# Edits to a minibinder against a YdhG-like domain-containing protein

Target, a YdhG-like domain-containing protein: MGKSVHDLLYDIRQLGEMQFRIIEAVRAVTMETIAPLEEEVKYGGILFTSGVQFGGVFAYKEHVSVEFSQGAKLDDRYGLLEGTGKGRRHLKLRSLSDISAKKLAFYLPLALQAARNCA

Starting binder, the initial template: VARRLSTAELRILLEDRIQFIENEEEFEDFLIYFEDMYADGDDEDAEEFKKQMKNIAKEVFKKKKKKKKKKQ

All structures, and all gains, losses and ties in binding, are computed estimates rather than measurements.

Step 1. The edit p.Asp29Glu lengthens an acidic side chain in the binder's second helix that rests against target Tyr43. The variant is predicted to bind on par with the template, which is retained. Glu29 keeps that contact and reaches target Lys42, but the new salt bridge brings no evident benefit, perhaps because water competes for both charges.

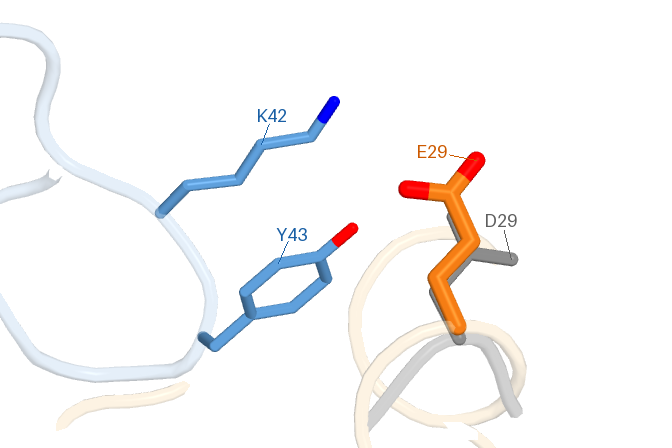
Close-up of p.Asp29Glu with target Lys42 and Tyr43; in all close-ups the old side chain is gray, the new one orange and the target's residues blue. The close-ups each come from a single predicted structure, whose polar contacts are dashed; a bond that most other predictions lack is treated as absent in the text.

Step 2. The binder is changed by p.Met37Leu in the second helix, where methionine touches target Glu67, Arg88 and His90 and forms a backbone hydrogen bond with Gly85. Predicted binding is enhanced, and the variant becomes the template. Leu37 keeps these interactions except the His90 contact, while binder Asp40 gains contact with target Gly85 and Lys86. The less flexible leucine may help seat this segment against the target's loop.

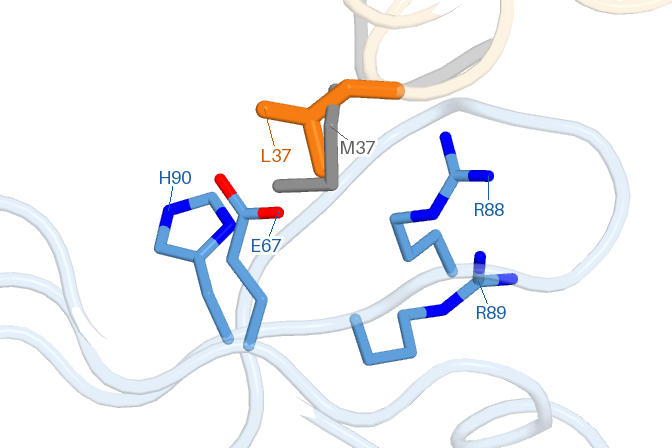
Close-up of p.Met37Leu with target Glu67, Arg88, Arg89 and His90.

Step 3. The edit p.Asp29Gln removes the charge from a residue that now only grazes target Tyr43. Predicted affinity stays about the same, and the template stands. Gln29 is equally peripheral, suggesting that the charge here matters little.

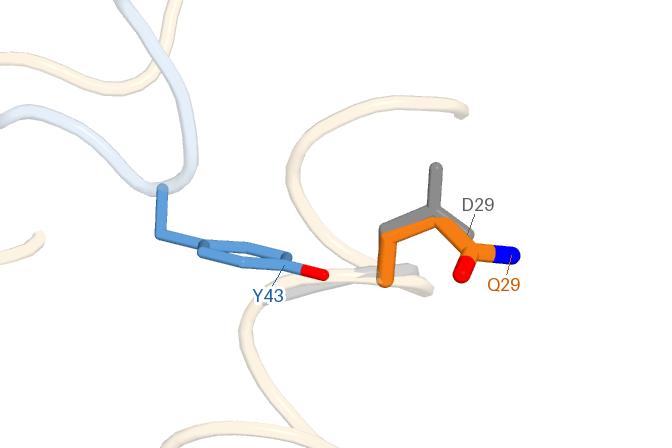
Close-up of p.Asp29Gln with target Tyr43.

Step 4. The edit p.Leu37Val shortens the side chain lying against target Glu67 and Arg88. Its predicted effect on binding is strongly detrimental, and it is discarded. No reliable binding mode emerges. Valine branches at the beta carbon, next to the backbone, so it probably both lacks leucine's reach and suits the helix less well.

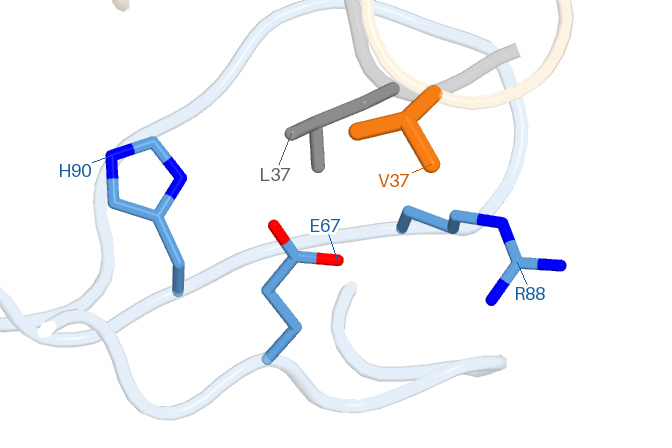
Close-up of p.Leu37Val with target Glu67, Arg88 and His90.

Step 5. The edits p.Arg17Leu and p.Gln19Pro both fall in the first helix. Arg17 lies against target Phe58 and Tyr60, hydrogen-bonds to Tyr60 and forms a salt bridge with Glu67; Gln19 just brushes target Leu15. Modelled binding worsens sharply, and neither edit is kept. Leu17 retains the aromatic contacts without the polar bonds, and Pro19 has no persistent partner. The lost bonds, proline's tendency to break helices, or both could be responsible.

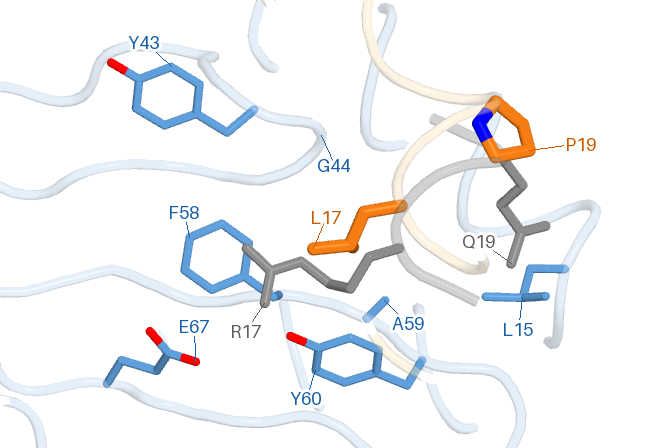
Close-up of p.Arg17Leu and p.Gln19Pro with target Leu15, Phe58, Tyr60, Glu67 and nearby residues.

Step 6. The edit p.Arg17Tyr places an aromatic ring where arginine engages target Phe58, Tyr60 and Glu67. The variant is predicted to be a far poorer binder than the template and is dropped. Its placement on the target is uncertain. A rigid, neutral ring probably cannot replace a flexible chain that runs along aromatic residues and ends in charged hydrogen-bond donors.

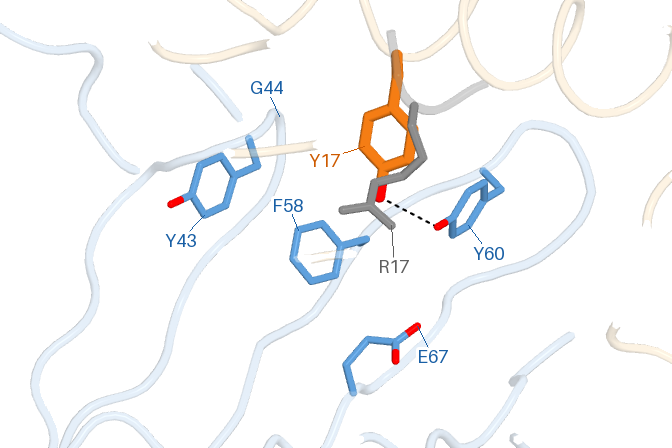
Close-up of p.Arg17Tyr with target Tyr43, Gly44, Phe58, Tyr60 and Glu67.

Step 7. The binder is changed by p.Asp29Ser and p.Phe30Leu, where Phe30 rests on target Tyr43 and Asp29 skims it. A large impairment of binding is predicted, so the template remains. Both new residues touch Tyr43, but binder Tyr33 loses its backbone hydrogen bond to target Arg88, and binder Asp36 loses its packing there. The tolerance of position 29 in steps 1 and 3 casts suspicion on the removal of the Phe30 ring, although neither edit is isolated.

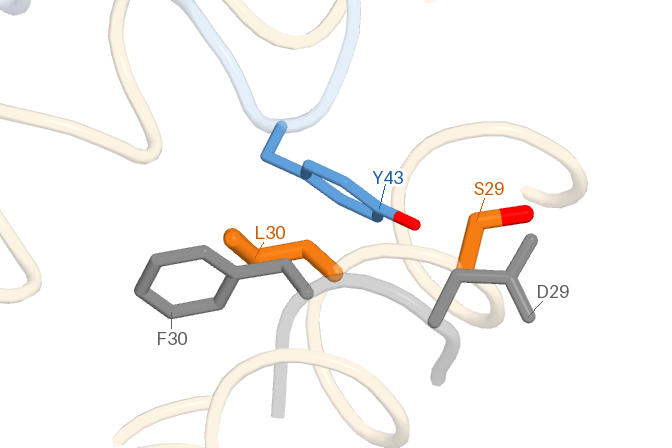
Close-up of p.Asp29Ser and p.Phe30Leu with target Tyr43.

Step 8. The edit p.Phe34Met replaces a second-helix ring in marginal contact with target Tyr60. Predicted affinity is essentially unchanged, and the edit is not adopted. Met34 makes no lasting target contact, so this position appears to contribute little directly.

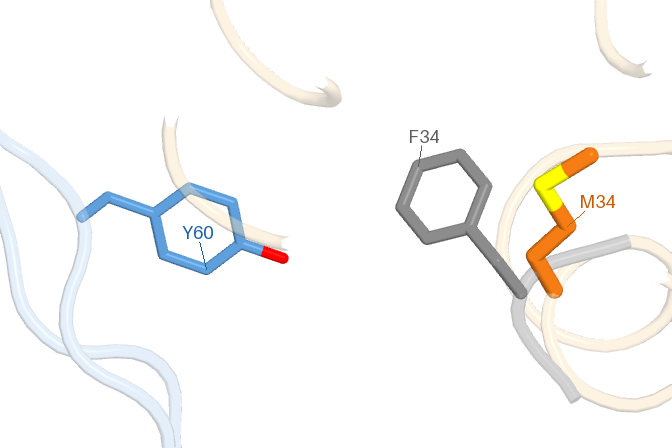
Close-up of p.Phe34Met with target Tyr60.

Step 9. The edits p.Phe20Tyr and p.Asp40Glu are made together. Phe20, in the first helix, nestles among target Leu8, Asp11, Ile12, Leu15 and Gly44, while the loop residue Asp40 touches target Gly85 and Lys86. The computed effect on binding is very unfavorable, and both are set aside. The complex cannot be modelled with confidence. A hydroxyl may be unwelcome in the largely nonpolar site around Phe20, but the longer Glu40 could also contribute.

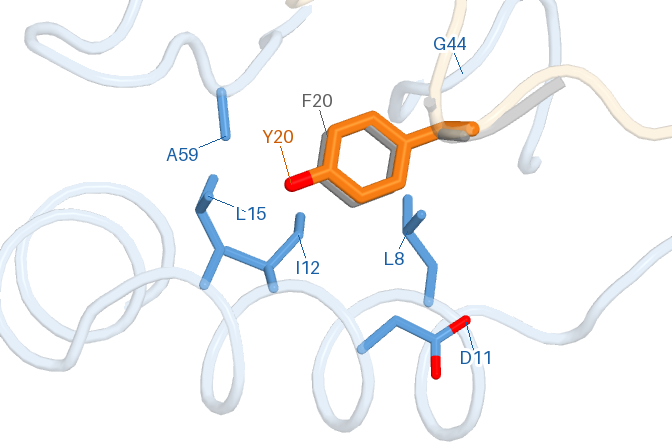
Close-up of p.Phe20Tyr with target Leu8, Asp11, Ile12, Leu15, Gly44 and Ala59.

Step 10. The edit p.Tyr33Ile removes a second-helix ring that contacts target Tyr43, Phe58 and Arg88 and hydrogen-bonds to Glu67. Predicted binding worsens greatly, and the template is unchanged. No dependable arrangement of the complex is found. Isoleucine's beta-branched shape may fit poorly at this point in the helix.

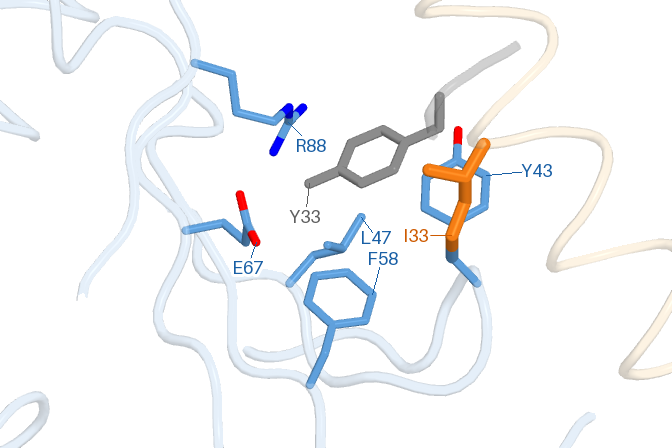
Close-up of p.Tyr33Ile with target Tyr43, Leu47, Phe58, Glu67 and Arg88.

Step 11. The edit p.Leu37Trp enlarges the residue facing target Glu67 and Arg88. The variant is expected to be a poorer binder than the template and is not kept. Trp37 touches both and adds a hydrogen bond to Glu67, but the backbone bonds from position 37 to target Gly85 and from binder Tyr38 to target Thr84 disappear. The bulky ring probably holds the helix away from that loop.

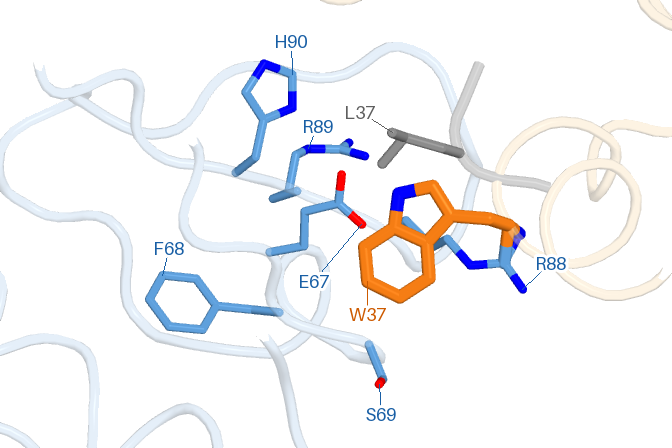
Close-up of p.Leu37Trp with target Glu67, Arg88, His90 and nearby residues.

Step 12. The binder is changed by p.Phe20Tyr and p.Asp29Glu, at the ring beside target Leu8, Ile12 and Leu15 and the acid near target Tyr43. Predicted binding is impaired, and the pair is dropped. Glu29 again forms a salt bridge with target Lys42, whereas Tyr20 loses contact with Ile12 and Leu15. Since p.Asp29Glu alone is neutral on the earlier template, poorer nonpolar packing by tyrosine is the likelier cause.

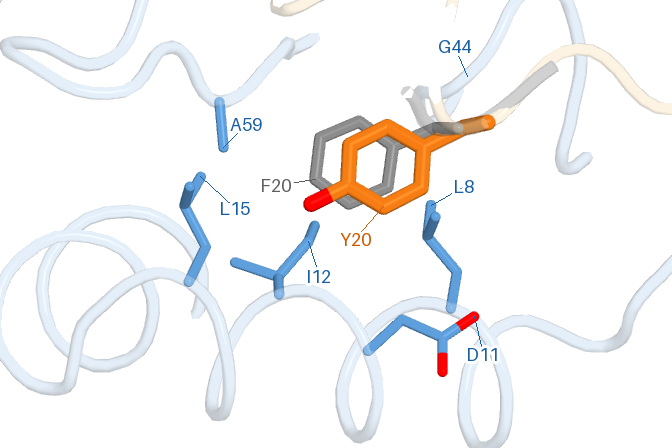
Close-up of p.Phe20Tyr with target Leu8, Asp11, Ile12, Leu15, Gly44 and Ala59.

Step 13. The edit p.Asp36Glu extends a second-helix acid that lies against target Arg88 and forms a salt bridge with it. Predicted affinity goes down, and Asp36 is retained. Glu36 preserves the salt bridge but not the close packing, and binder Leu37 and Tyr38 lose their backbone bonds to target Gly85 and Thr84. Length, as well as charge, appears to matter here.

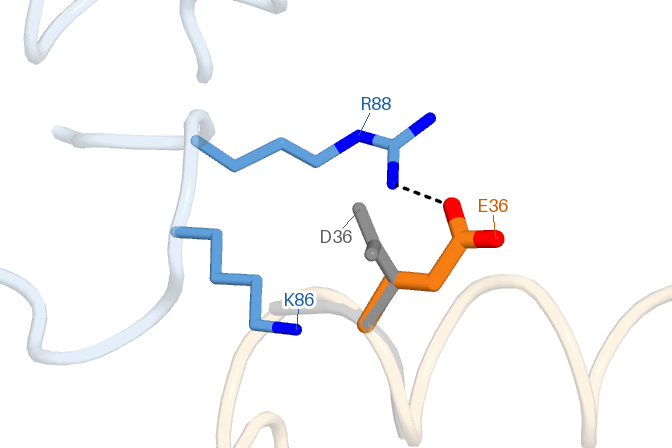
Close-up of p.Asp36Glu with target Lys86 and Arg88.

Step 14. The edit p.Asp36Lys reverses the charge paired with target Arg88. The modelled effect on binding is severely detrimental, and the edit is discarded. The binder has no well-defined position on the target, plausibly because a long, positive side chain is repelled by a loop carrying Lys86 and Arg88.

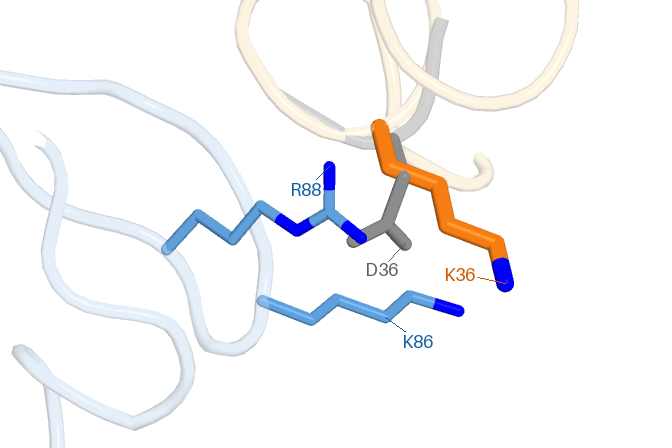
Close-up of p.Asp36Lys with target Lys86 and Arg88.

Step 15. The edit p.Tyr33Leu replaces the ring that touches target Tyr43, Phe58 and Arg88 and bonds to Glu67. Predicted binding improves, giving a new template. Leu33 contacts only Tyr43 and Arg88. Binder Arg17 trades its bonds to target Tyr60 and Glu67 for hydrogen bonds to the backbone of Gly44 and Ala59, and binder Glu26 bonds to the backbone of target Tyr43. The contacts do not clearly explain the gain, but the contrast with isoleucine suggests that shape and helix preference count for more than the ring or its hydroxyl.

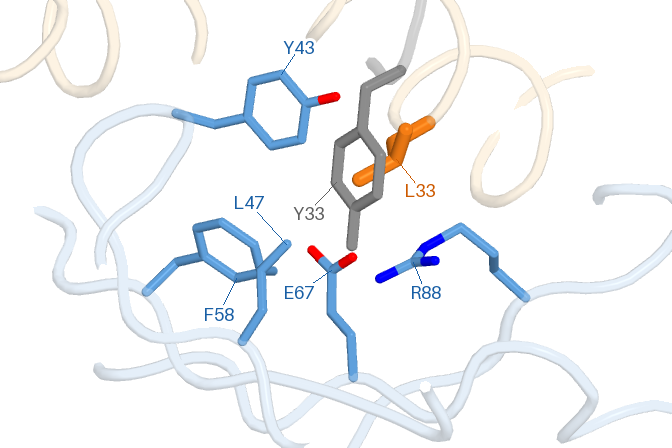
Close-up of p.Tyr33Leu with target Tyr43, Leu47, Phe58, Glu67 and Arg88.

Step 16. The edits p.Gln19Arg and p.Tyr38His alter one residue in each of the first two helices. Gln19 now has no consistent target contact, and Tyr38 bonds to target Thr84 through its backbone. The variant is predicted to be a better binder than the template, and both edits are carried forward. Arg19 reaches target Leu15, His38 keeps the backbone bond, and binder Arg17 returns to its bonds with target Tyr60 and Glu67. Arginine's long chain may add useful packing, but the contributions of the two edits cannot be separated.

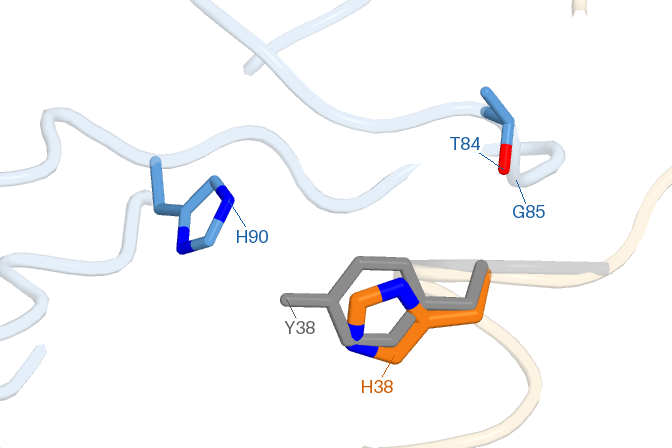
Close-up of p.Tyr38His with target Thr84, Gly85 and His90.

Step 17. The binder is changed by p.Leu37Glu, where leucine now touches target Glu67, Arg88, Arg89 and His90. Binding is predicted to suffer, and Leu37 stays. Glu37 keeps the backbone bonds to target Thr84 and Gly85 and hydrogen-bonds to His90, but it brings a negative charge close to Glu67. That repulsion probably outweighs the new bond.

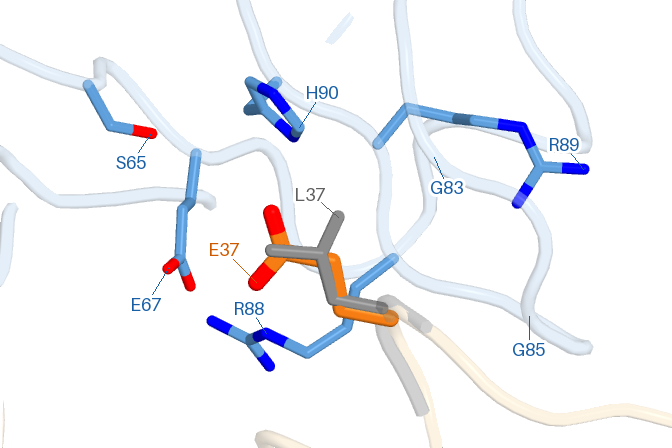
Close-up of p.Leu37Glu with target Glu67, Arg88, Arg89, His90 and nearby residues.

Step 18. The edit p.Ala39Val enlarges a loop residue whose backbone hydrogen-bonds to that of target Lys86. Predicted affinity falls steeply, and the template is retained. The binder shifts on the target: Val39 has no stable contact, binder Asp40 leaves target Gly85 and Lys86, and binder Ala2 leaves target Thr84. Valine may disfavor the backbone shape that pairs the two loops.

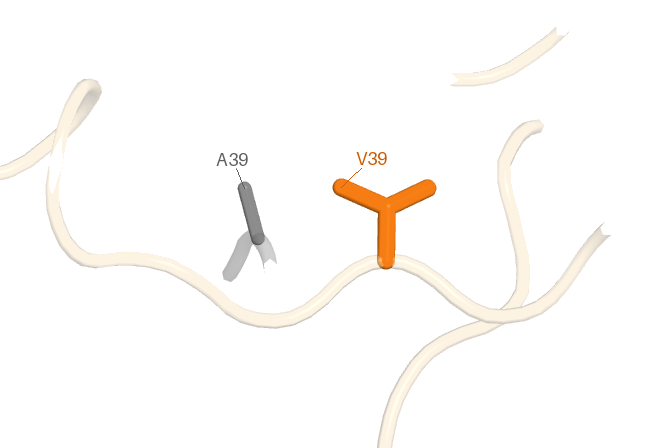
Close-up of p.Ala39Val, with the old binder laid onto the new pose and no target residue near enough to be drawn.

The best design overall is the template from step 16, carrying p.Gln19Arg, p.Tyr33Leu, p.Met37Leu and p.Tyr38His. It is predicted to bind far better than the starting binder, with a confidently modelled interface.

Final binder: VARRLSTAELRILLEDRIRFIENEEEFEDFLILFEDLHADGDDEDAEEFKKQMKNIAKEVFKKKKKKKKKKQ

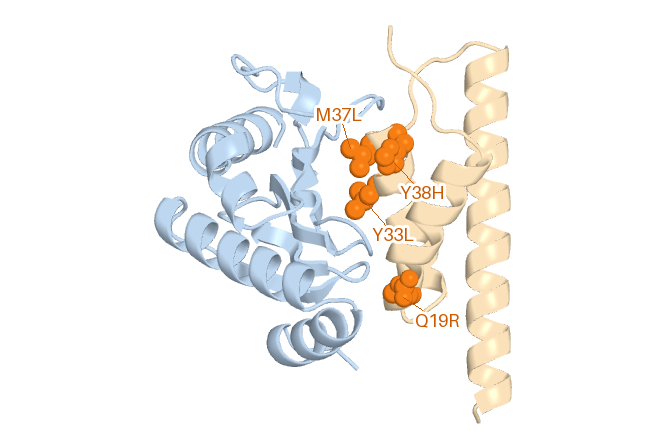
The whole final complex, with the target pale blue, the binder pale orange and the side chains that differ from the start as orange spheres.

On the binder's first helix, the predictions favor Arg17 against target Phe58, Tyr60 and Glu67, and Phe20 in the nonpolar site at target Ile12 and Leu15. Leu13 and Asp16, neither of them varied, also lie against target Tyr60. On the second helix, they favor leucine at 33, between target Tyr43 and Arg88, and at 37, beside target Glu67 and Arg88, with Phe30 best left on target Tyr43. The target loop from Thr84 to Arg88 is held largely through backbone hydrogen bonds from binder positions 36 to 39, where a short acid at 36 and a small residue at 39 are preferred. Arg19 and His38 are supported only as a pair, and positions 29 and 34 show some tolerance.

The predictions disfavor beta branching at binder positions 33, 37 and 39, a bulky ring or negative charge at 37, a longer or positive side chain at 36, and tyrosine at 17 and probably at 20. Overall, they reward side chains that fit closely and preserve the backbone pairing more than they reward an added salt bridge or hydrogen bond.